Scientist: How does a nanobody hold a surface where leucine, methionine and proline lie among polar side chains and glycine-bearing loops? It has to cover the greasy parts without stranding polar groups away from water. That is the problem at this site on the HTH-type transcriptional regulator PuuR, from Planctomycetaceae.

The target sequence is: MTTIEEKFGKIVRQLREQQGHSQEGFASLAGVHRTYMSSIERGKVQVSIHVAQKLADALGMPLSKVFAQLEKLP

The starting nanobody is: QVQLVESGGGSVQAGGSLRLSCAASGQFALVNIVGWFRQAPGKEREGVAALRIYKGTTYYADSVKGRFTVSLDNAKNTVYLQMNSLKPEDTALYYCAAEFRKTASEDRPEDYKYWGQGTQVTVSA

The two are predicted to dock like this:
């Protein structure tokens, strides 16, 4: 069973890659440490609403739209 | 992947109006910015107008401010460029372009990944 942390990490990674950002470059854009960014994308941490908003801001998308993309995952 | 198809170009006399359409298909939900560019023969492609989809902010080149308006129809995934008070110097091939990154500059063509084929606008004196 895929956890919500795993789904969130996957969609953040997919959206980041579709924008052509490296993980390190995206972490800098989002204002998070690169090792934390790696843990987020691998679904190894529970992400706060505050951090989720920072990631959405870096993507240039409303957080609601990020979750809409997540909800399309199988 | 996003595909863009422009339409609405044509010939008009100075002072006339045209509305260009940029119909998007594919992953339009991931597009952060749509820009309109134009290229006259022998000139470089230049930014005309842009719309940041989620912020709702617009950009206009000084040469078109007050005459051109960019807008979005979300239901049709279509961005419009309303061109009023057209001048002969507006004659060009007009392109729409799209980019996923919010860091793209509104008027820099090299910052946009997805492009339409262009539609010709000709304004006679």
């Amino acid at each position: 069973m895929t956890t919500i942390e795993e789904k969130f990490g996957k969609i953040v990674r997919q959206l980041r890659e579709q924008q052509g950002h490296s993980q390190e470059g995206f972490a800098s854009l989002a204002g998070v440490h690169r090792t934390y960014m790696s843990s987020i994308e691998r679904g190894k941490v529970q992400v706060s609403i505050h951090v989720a908003q920072k990631l959405a801001d870096a993507l240039g998308m409303p957080l609601s739209k990020v979750f809409a993309q997540l909800e399309k995952l199988p | 992947q996003v595909q863009l198809v422009e339409s609405g170009g044509g010939s008009v006399q100075a002072g006339g109006s045209l509305r260009l359409s940029c119909a998007a298909s594919g992953q339009f939900a991931l597009v952060n910015i749509v820009g309109w560019f134009r290229q006259a023969p022998g000139k470089e492609r230049e930014g005309v107008a842009a719309l940041r989809i989620y912020k709702g902010t617009t950009y206009y080149a000084d040469s078109v401010k007050g005459r051109f308006t960019v807008s979005l129809d979300n239901a049709k995934n279509t961005v419009y460029l309303q061109m009023n008070s057209l001048k002969p110097e507006d004659t060009a091939l007009y392109y729409c372009a799209a980019e996923f990154r919010k860091t793209a500059s509104e008027d820099r063509p090299e910052d946009y990944k997805y492009w339409g084929q262009g539609t010709q606008v000709t304004v006679s004196a």

Colleague: All structures and outcomes here are computed, and only experiments could confirm them. Numbering runs sequentially along each chain and follows no antibody scheme.

In the starting model, the binder's CDR1 places L30 against target L15 and Q69, and N32 against target G60. Y54 in CDR2 covers target M61, P62 and K65. From CDR3, F100 and R101 meet the target's Q18 to G20 stretch, while K102 reaches D57, A58 and G60. Each variant is compared with the template, meaning the best design so far.

Scientist: What does K102Q in the binder's CDR3 do?

Colleague: The modelled interface is essentially unchanged, so the template stays. Lysine hydrogen-bonds to the backbone of target D57 and rests against A58 and G60. Glutamine bonds to the A58 backbone instead and lies against L59 and G60. Both can donate to a carbonyl at the end of a helix, which suggests the positive charge is dispensable.

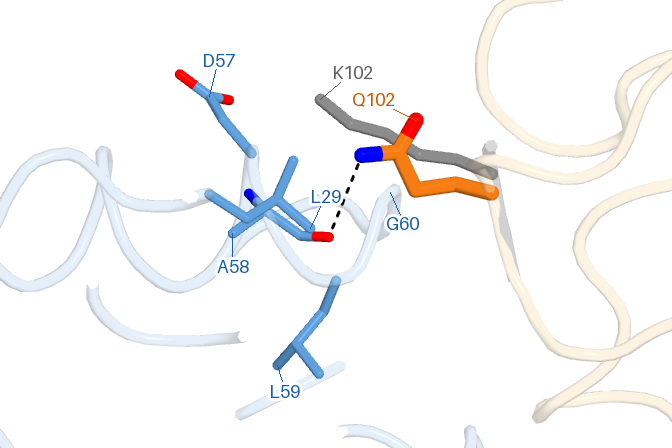
K102Q beside target D57, A58, L59 and G60, with the old side chain gray, the new one orange and target residues blue. These views use one predicted model apiece and draw its polar contacts as dashes; a bond that most other predictions lack is treated as absent in the text.

Scientist: And its neighbour, with T103E?

Colleague: The modelled interface improves, and E103 enters the template. Threonine only grazes target L29, whereas the longer glutamate brushes both L29 and H21. Elsewhere, binder L30 gains contact with target Q18. A carboxylate is a plausible partner for histidine, but such light contacts don't fully explain the gain.

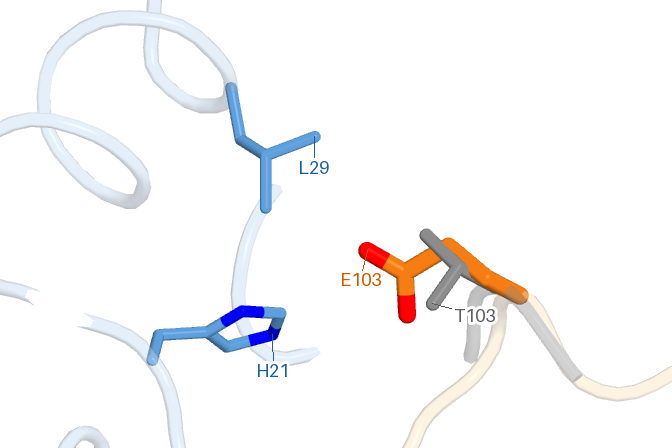
T103E with target H21 and L29.

Scientist: How does Y54R in CDR2 fare?

Colleague: It makes the modelled interface deteriorate sharply. Tyrosine lies across target M61, P62 and K65, but with arginine the complex has no reliable predicted arrangement. A ring suits methionine, proline and the hydrocarbon stem of lysine. Arginine probably covers them less well, and it brings a positive charge toward K65.

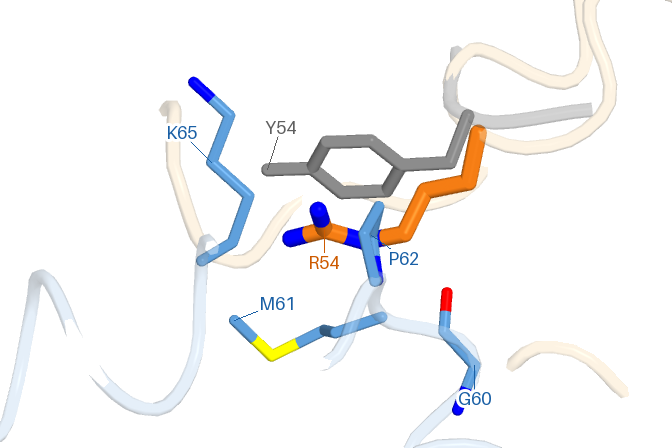
Y54R, laid onto the earlier design's pose, with target G60, M61, P62 and K65.

Scientist: What about Y54N, which is uncharged?

Colleague: Again the modelled interface deteriorates greatly, and the nanobody's placement becomes uncertain. Charge repulsion therefore can't be the whole explanation at this position. Asparagine is short and polar, and likely leaves much of the target's M61 and P62 surface uncovered.

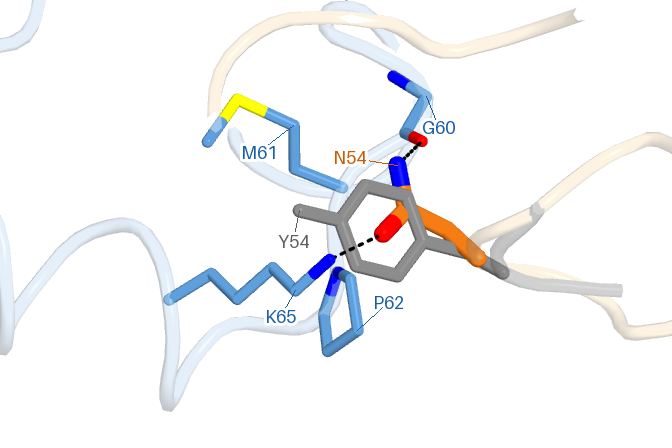
Y54N with target G60, M61, P62 and K65.

Scientist: Back in CDR3, what happens with K102F?

Colleague: A large deterioration of the modelled interface follows, with no dependable docking. Phenylalanine cannot donate the hydrogen bond that lysine makes to the target's D57 backbone, and its rigid ring may fit poorly by A58 and G60. Since glutamine is tolerated, this spot seems to prefer a flexible side chain with a polar tip.

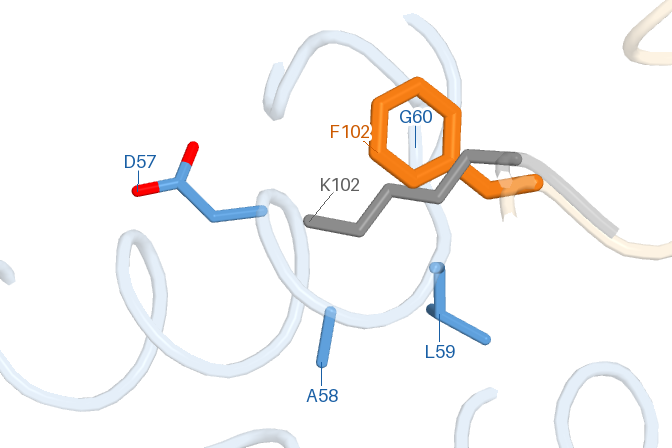
K102F with target D57, A58, L59 and G60.

Scientist: Suppose CDR1 and CDR2 change together, in N32L+Y54I?

Colleague: The modelled interface deteriorates badly. In the template, binder N32 hydrogen-bonds to the backbone of target L59 and sits against G60, while Y54 covers its patch. The variant has no trustworthy position on the target. Leucine cannot make that side-chain bond and isoleucine lacks a flat face, so either mutation could be responsible.

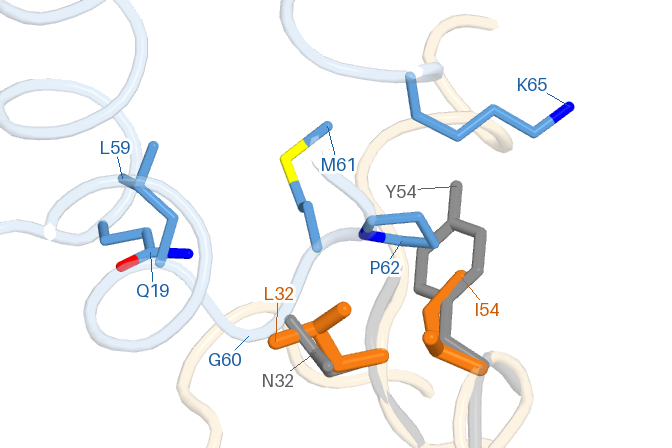
N32L+Y54I, laid onto the earlier design's pose, with target Q19, L59, G60, M61, P62 and K65.

Scientist: What comes of F100W in CDR3?

Colleague: Here the modelled interface deteriorates steeply. Binder F100 leans on target Q18, and its backbone hydrogen-bonds to Q19. With tryptophan, the prediction cannot settle on a complex. The backbone groups are still present, so I infer that the larger ring disturbs the fit that brings them to Q19.

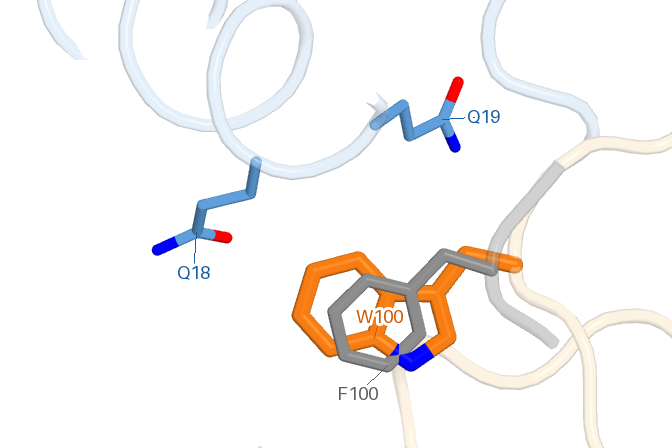
F100W with target Q18 and Q19.

Scientist: And N32D, in CDR1?

Colleague: The modelled interface deteriorates severely, leaving the binding geometry unresolved. Aspartate has nearly the shape of asparagine, but swaps the amide's hydrogen-bond donor for a negatively charged oxygen. If N32 donates to the carbonyl of target L59, as seems likely, aspartate would set one acceptor against another.

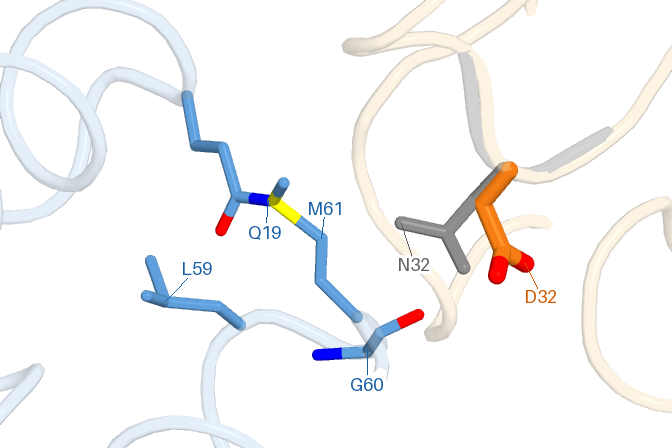
N32D, laid onto the earlier design's pose, with target Q19, L59, G60 and M61.

Scientist: Staying in that loop, what is the result of L30E?

Colleague: It brings a major deterioration in the modelled interface. Leucine nestles against target L15 and Q18, and no convincing complex emerges with glutamate. Placing a carboxylate there probably costs hydration while giving up nonpolar contact with the target's helix.

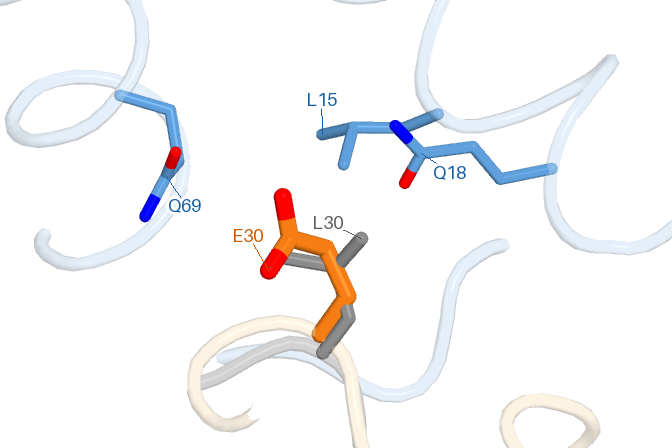
L30E with target L15, Q18 and Q69.

Scientist: How about glutamate in CDR2, with Y54E?

Colleague: The modelled interface deteriorates just as decisively, and the docking is unreliable. One could imagine a salt bridge to target K65, but nothing in the prediction supports it. Positive, neutral and negative polar replacements all fare poorly, which points to the tyrosine's broad contact with M61, P62 and K65 as the useful feature.

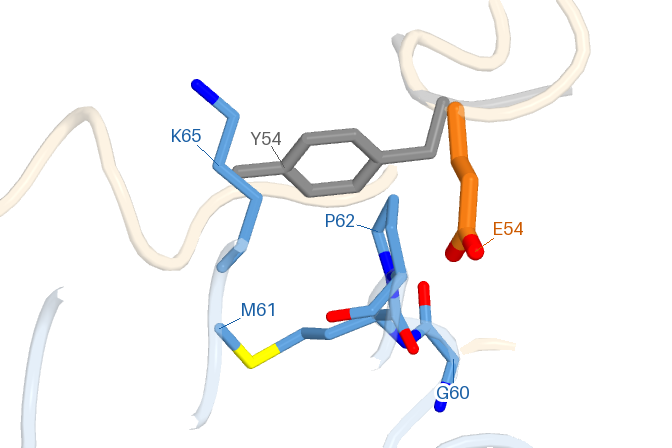
Y54E, laid onto the earlier design's pose, with target G60, M61, P62 and K65.

Scientist: What does R101Y do in CDR3?

Colleague: With that mutation the modelled interface deteriorates heavily. Arginine rests against target Q19 in this template, while the tyrosine variant finds no well-defined placement. A stiff ring may be unable to follow the target's turn after Q19, although the lost charge could also matter.

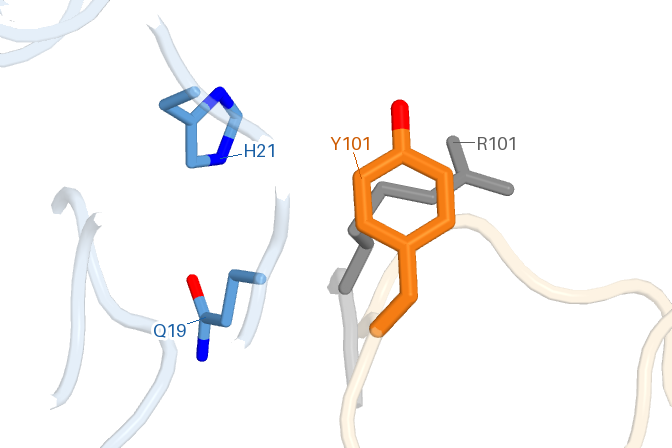
R101Y with target Q19 and H21.

Scientist: What happens with A29F+K102Q?

Colleague: The modelled interface improves, and both mutations join the template. Binder A29 only skims target M61 and Q69, whereas phenylalanine settles against Q69. Q102 keeps contact with target G60 but lacks lysine's bond to the D57 backbone.

Other contacts shift too. Binder F100 now presses on target Q19, R101 moves from resting on Q19 to resting on H21, and L30 loses L15. The ring's extra surface is a tempting explanation, since K102Q alone is neutral in the starting design. But that template lacks E103, and A29F never appears alone, so the credit belongs to the pair.

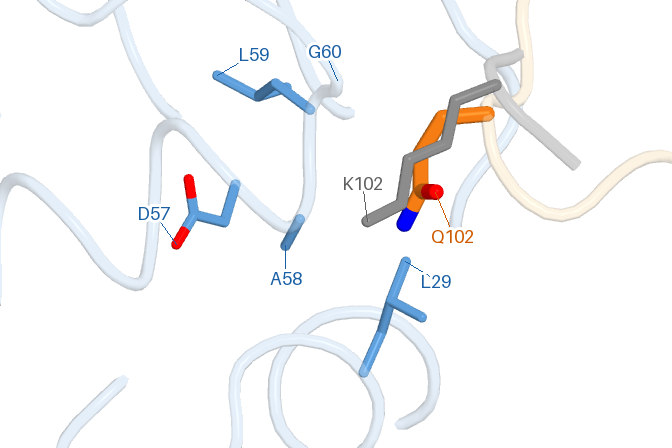
K102Q with target L29, D57, A58, L59 and G60.

Scientist: On this template, how does F100Q fare?

Colleague: The modelled interface deteriorates drastically. Phenylalanine both lies against target Q19 and bonds to it through the backbone, and with glutamine the complex is no longer credibly placed. Glutamine is less bulky than tryptophan, so crowding can't be the only concern. The position seems to need a nonpolar side chain as well.

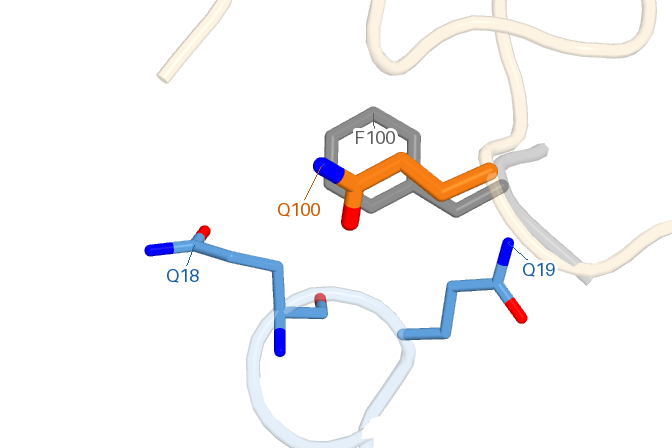
F100Q with target Q18 and Q19.

Scientist: And N32Q, which keeps the amide?

Colleague: That causes a large deterioration of the modelled interface, with no clear binding arrangement. Glutamine is one methylene longer, which may carry its amide past the target's L59 backbone or crowd G60. Taken with N32D, this suggests that the position depends on both donor chemistry and reach.

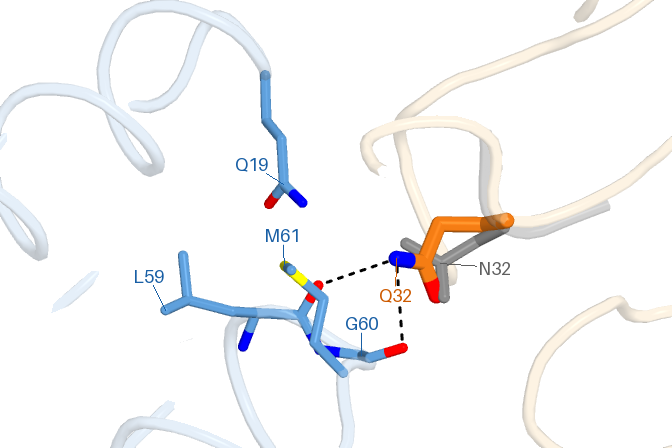
N32Q with target Q19, L59, G60 and M61.

Scientist: What about R101K in CDR3?

Colleague: The modelled interface improves, so K101 is carried forward. Arginine hydrogen-bonds to the backbone of target G20 and touches H21. Lysine gives up that bond but lies along both residues, and the backbone of binder L30 gains a hydrogen bond to target Q19. Perhaps the slimmer side chain, still flexible and positive, lets the loops seat better.

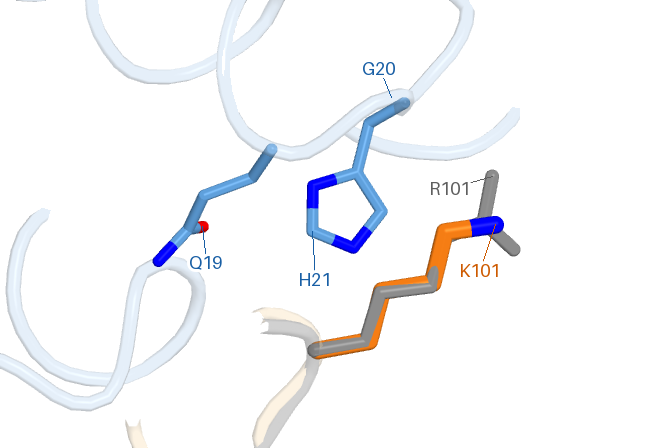
R101K with target Q19, G20 and H21.

Scientist: Returning to CDR1, what follows from L30N?

Colleague: The modelled interface deteriorates by a wide margin. Leucine now contacts target Q18 while its backbone bonds to Q19, and the asparagine variant cannot be positioned with confidence. Asparagine is fairly close in size and uncharged, so together with L30E this suggests that leucine's nonpolar character matters.

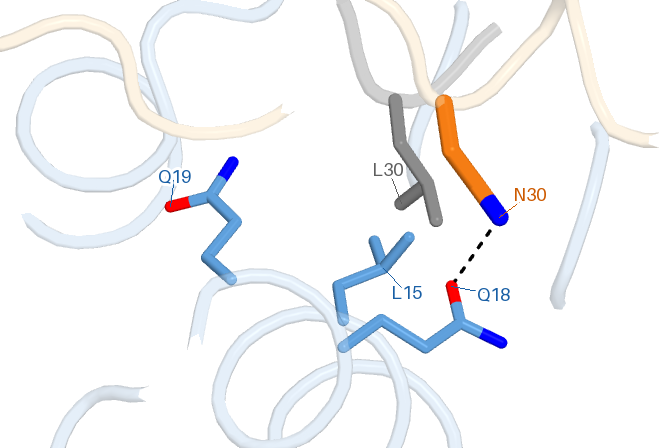
L30N with target L15, Q18 and Q19.

Scientist: How does N32S+K101D turn out?

Colleague: There is a steep deterioration in the modelled interface, and the predicted docking becomes doubtful. Serine may be too short to reproduce the bond from N32 to the target's L59 backbone. Aspartate reverses the charge of K101 and removes the long chain lying on target G20 and H21. Their effects can't be separated here.

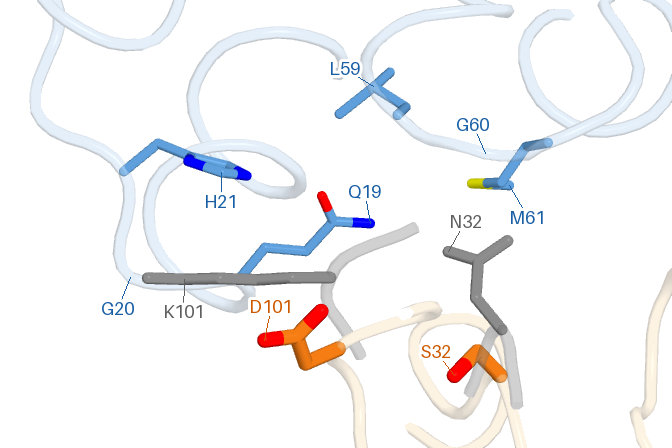
N32S+K101D with target Q19, G20, H21, L59, G60 and M61.

Scientist: And Q27H+Y54F, across CDR1 and CDR2?

Colleague: The modelled interface deteriorates greatly. Binder Q27 makes only glancing contact with target Q18, and histidine has no consistent partner. F54 still covers target M61, P62 and K65, as tyrosine does. These contacts don't explain so large a drop. The missing hydroxyl, the histidine or both could matter, so phenylalanine can't be assumed a safe substitute.

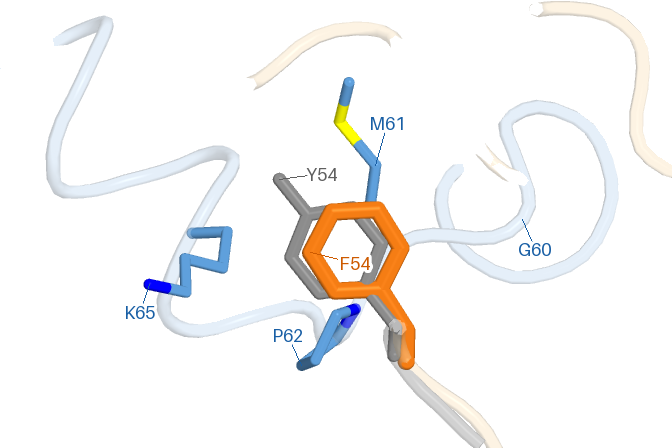
Y54F with target G60, M61, P62 and K65.

Scientist: What does F100M do in CDR3?

Colleague: It improves the modelled interface, and M100 enters the template. Phenylalanine touches target Q18 and Q19. Methionine lets go of Q18 but keeps both the contact with Q19 and the backbone hydrogen bond to it. Added contact is therefore not the explanation. A flexible, nonpolar chain may simply fit more easily, consistent with the poor results for bulky tryptophan and polar glutamine.

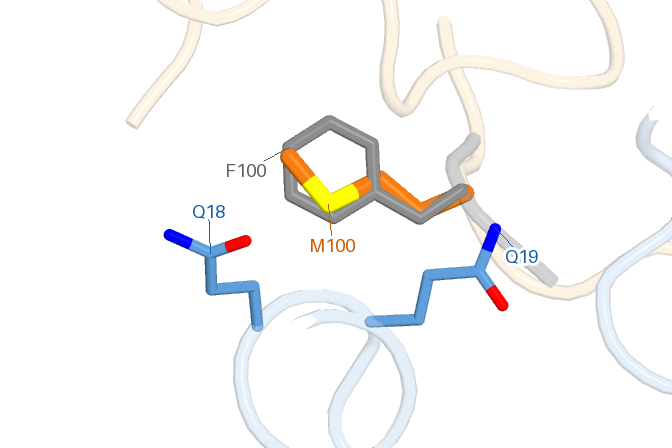
F100M with target Q18 and Q19.

Scientist: Which design is best overall?

Colleague: That last template, which carries A29F+F100M+R101K+K102Q+T103E. Its modelled interface improves greatly on the start and is predicted with confidence. In this complex, binder E103 hydrogen-bonds to target H21 and rests against L29.

Its sequence is: QVQLVESGGGSVQAGGSLRLSCAASGQFFLVNIVGWFRQAPGKEREGVAALRIYKGTTYYADSVKGRFTVSLDNAKNTVYLQMNSLKPEDTALYYCAAEMKQEASEDRPEDYKYWGQGTQVTVSA

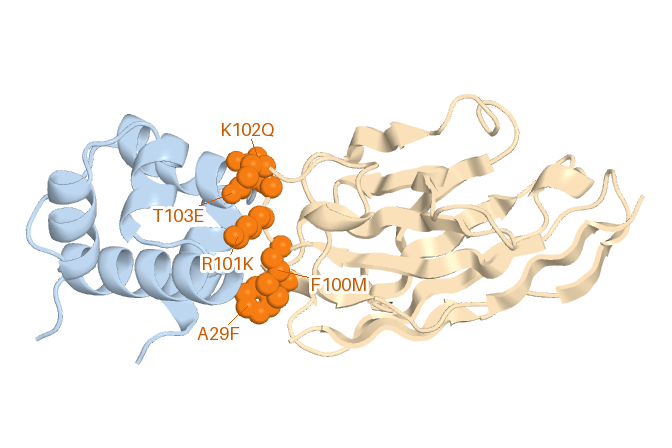
The whole final complex, with the target pale blue, the binder pale orange and side chains that differ from the start as orange spheres.

Scientist: So what does this target want from a binder?

Colleague: Around target Q18 and Q19, the predictions favor moderately sized nonpolar side chains, binder L30 and M100, whose backbones both hydrogen-bond to Q19. At the target's L59 and G60, they favor the short amide of N32. Across target M61, P62 and K65, they favor the ring of Y54.

Around that core, they favor flexible K101 along target G20 and H21, and E103 reaching H21 and L29. F29 against target Q69 and Q102 against G60 are supported as a pair.

They argue against polar replacements at binder positions 30 and 100, tryptophan at 100, and the aromatic rings tried at 101 and 102. They also disfavor changing the charge or length of N32, or trading Y54 for a non-aromatic polar residue.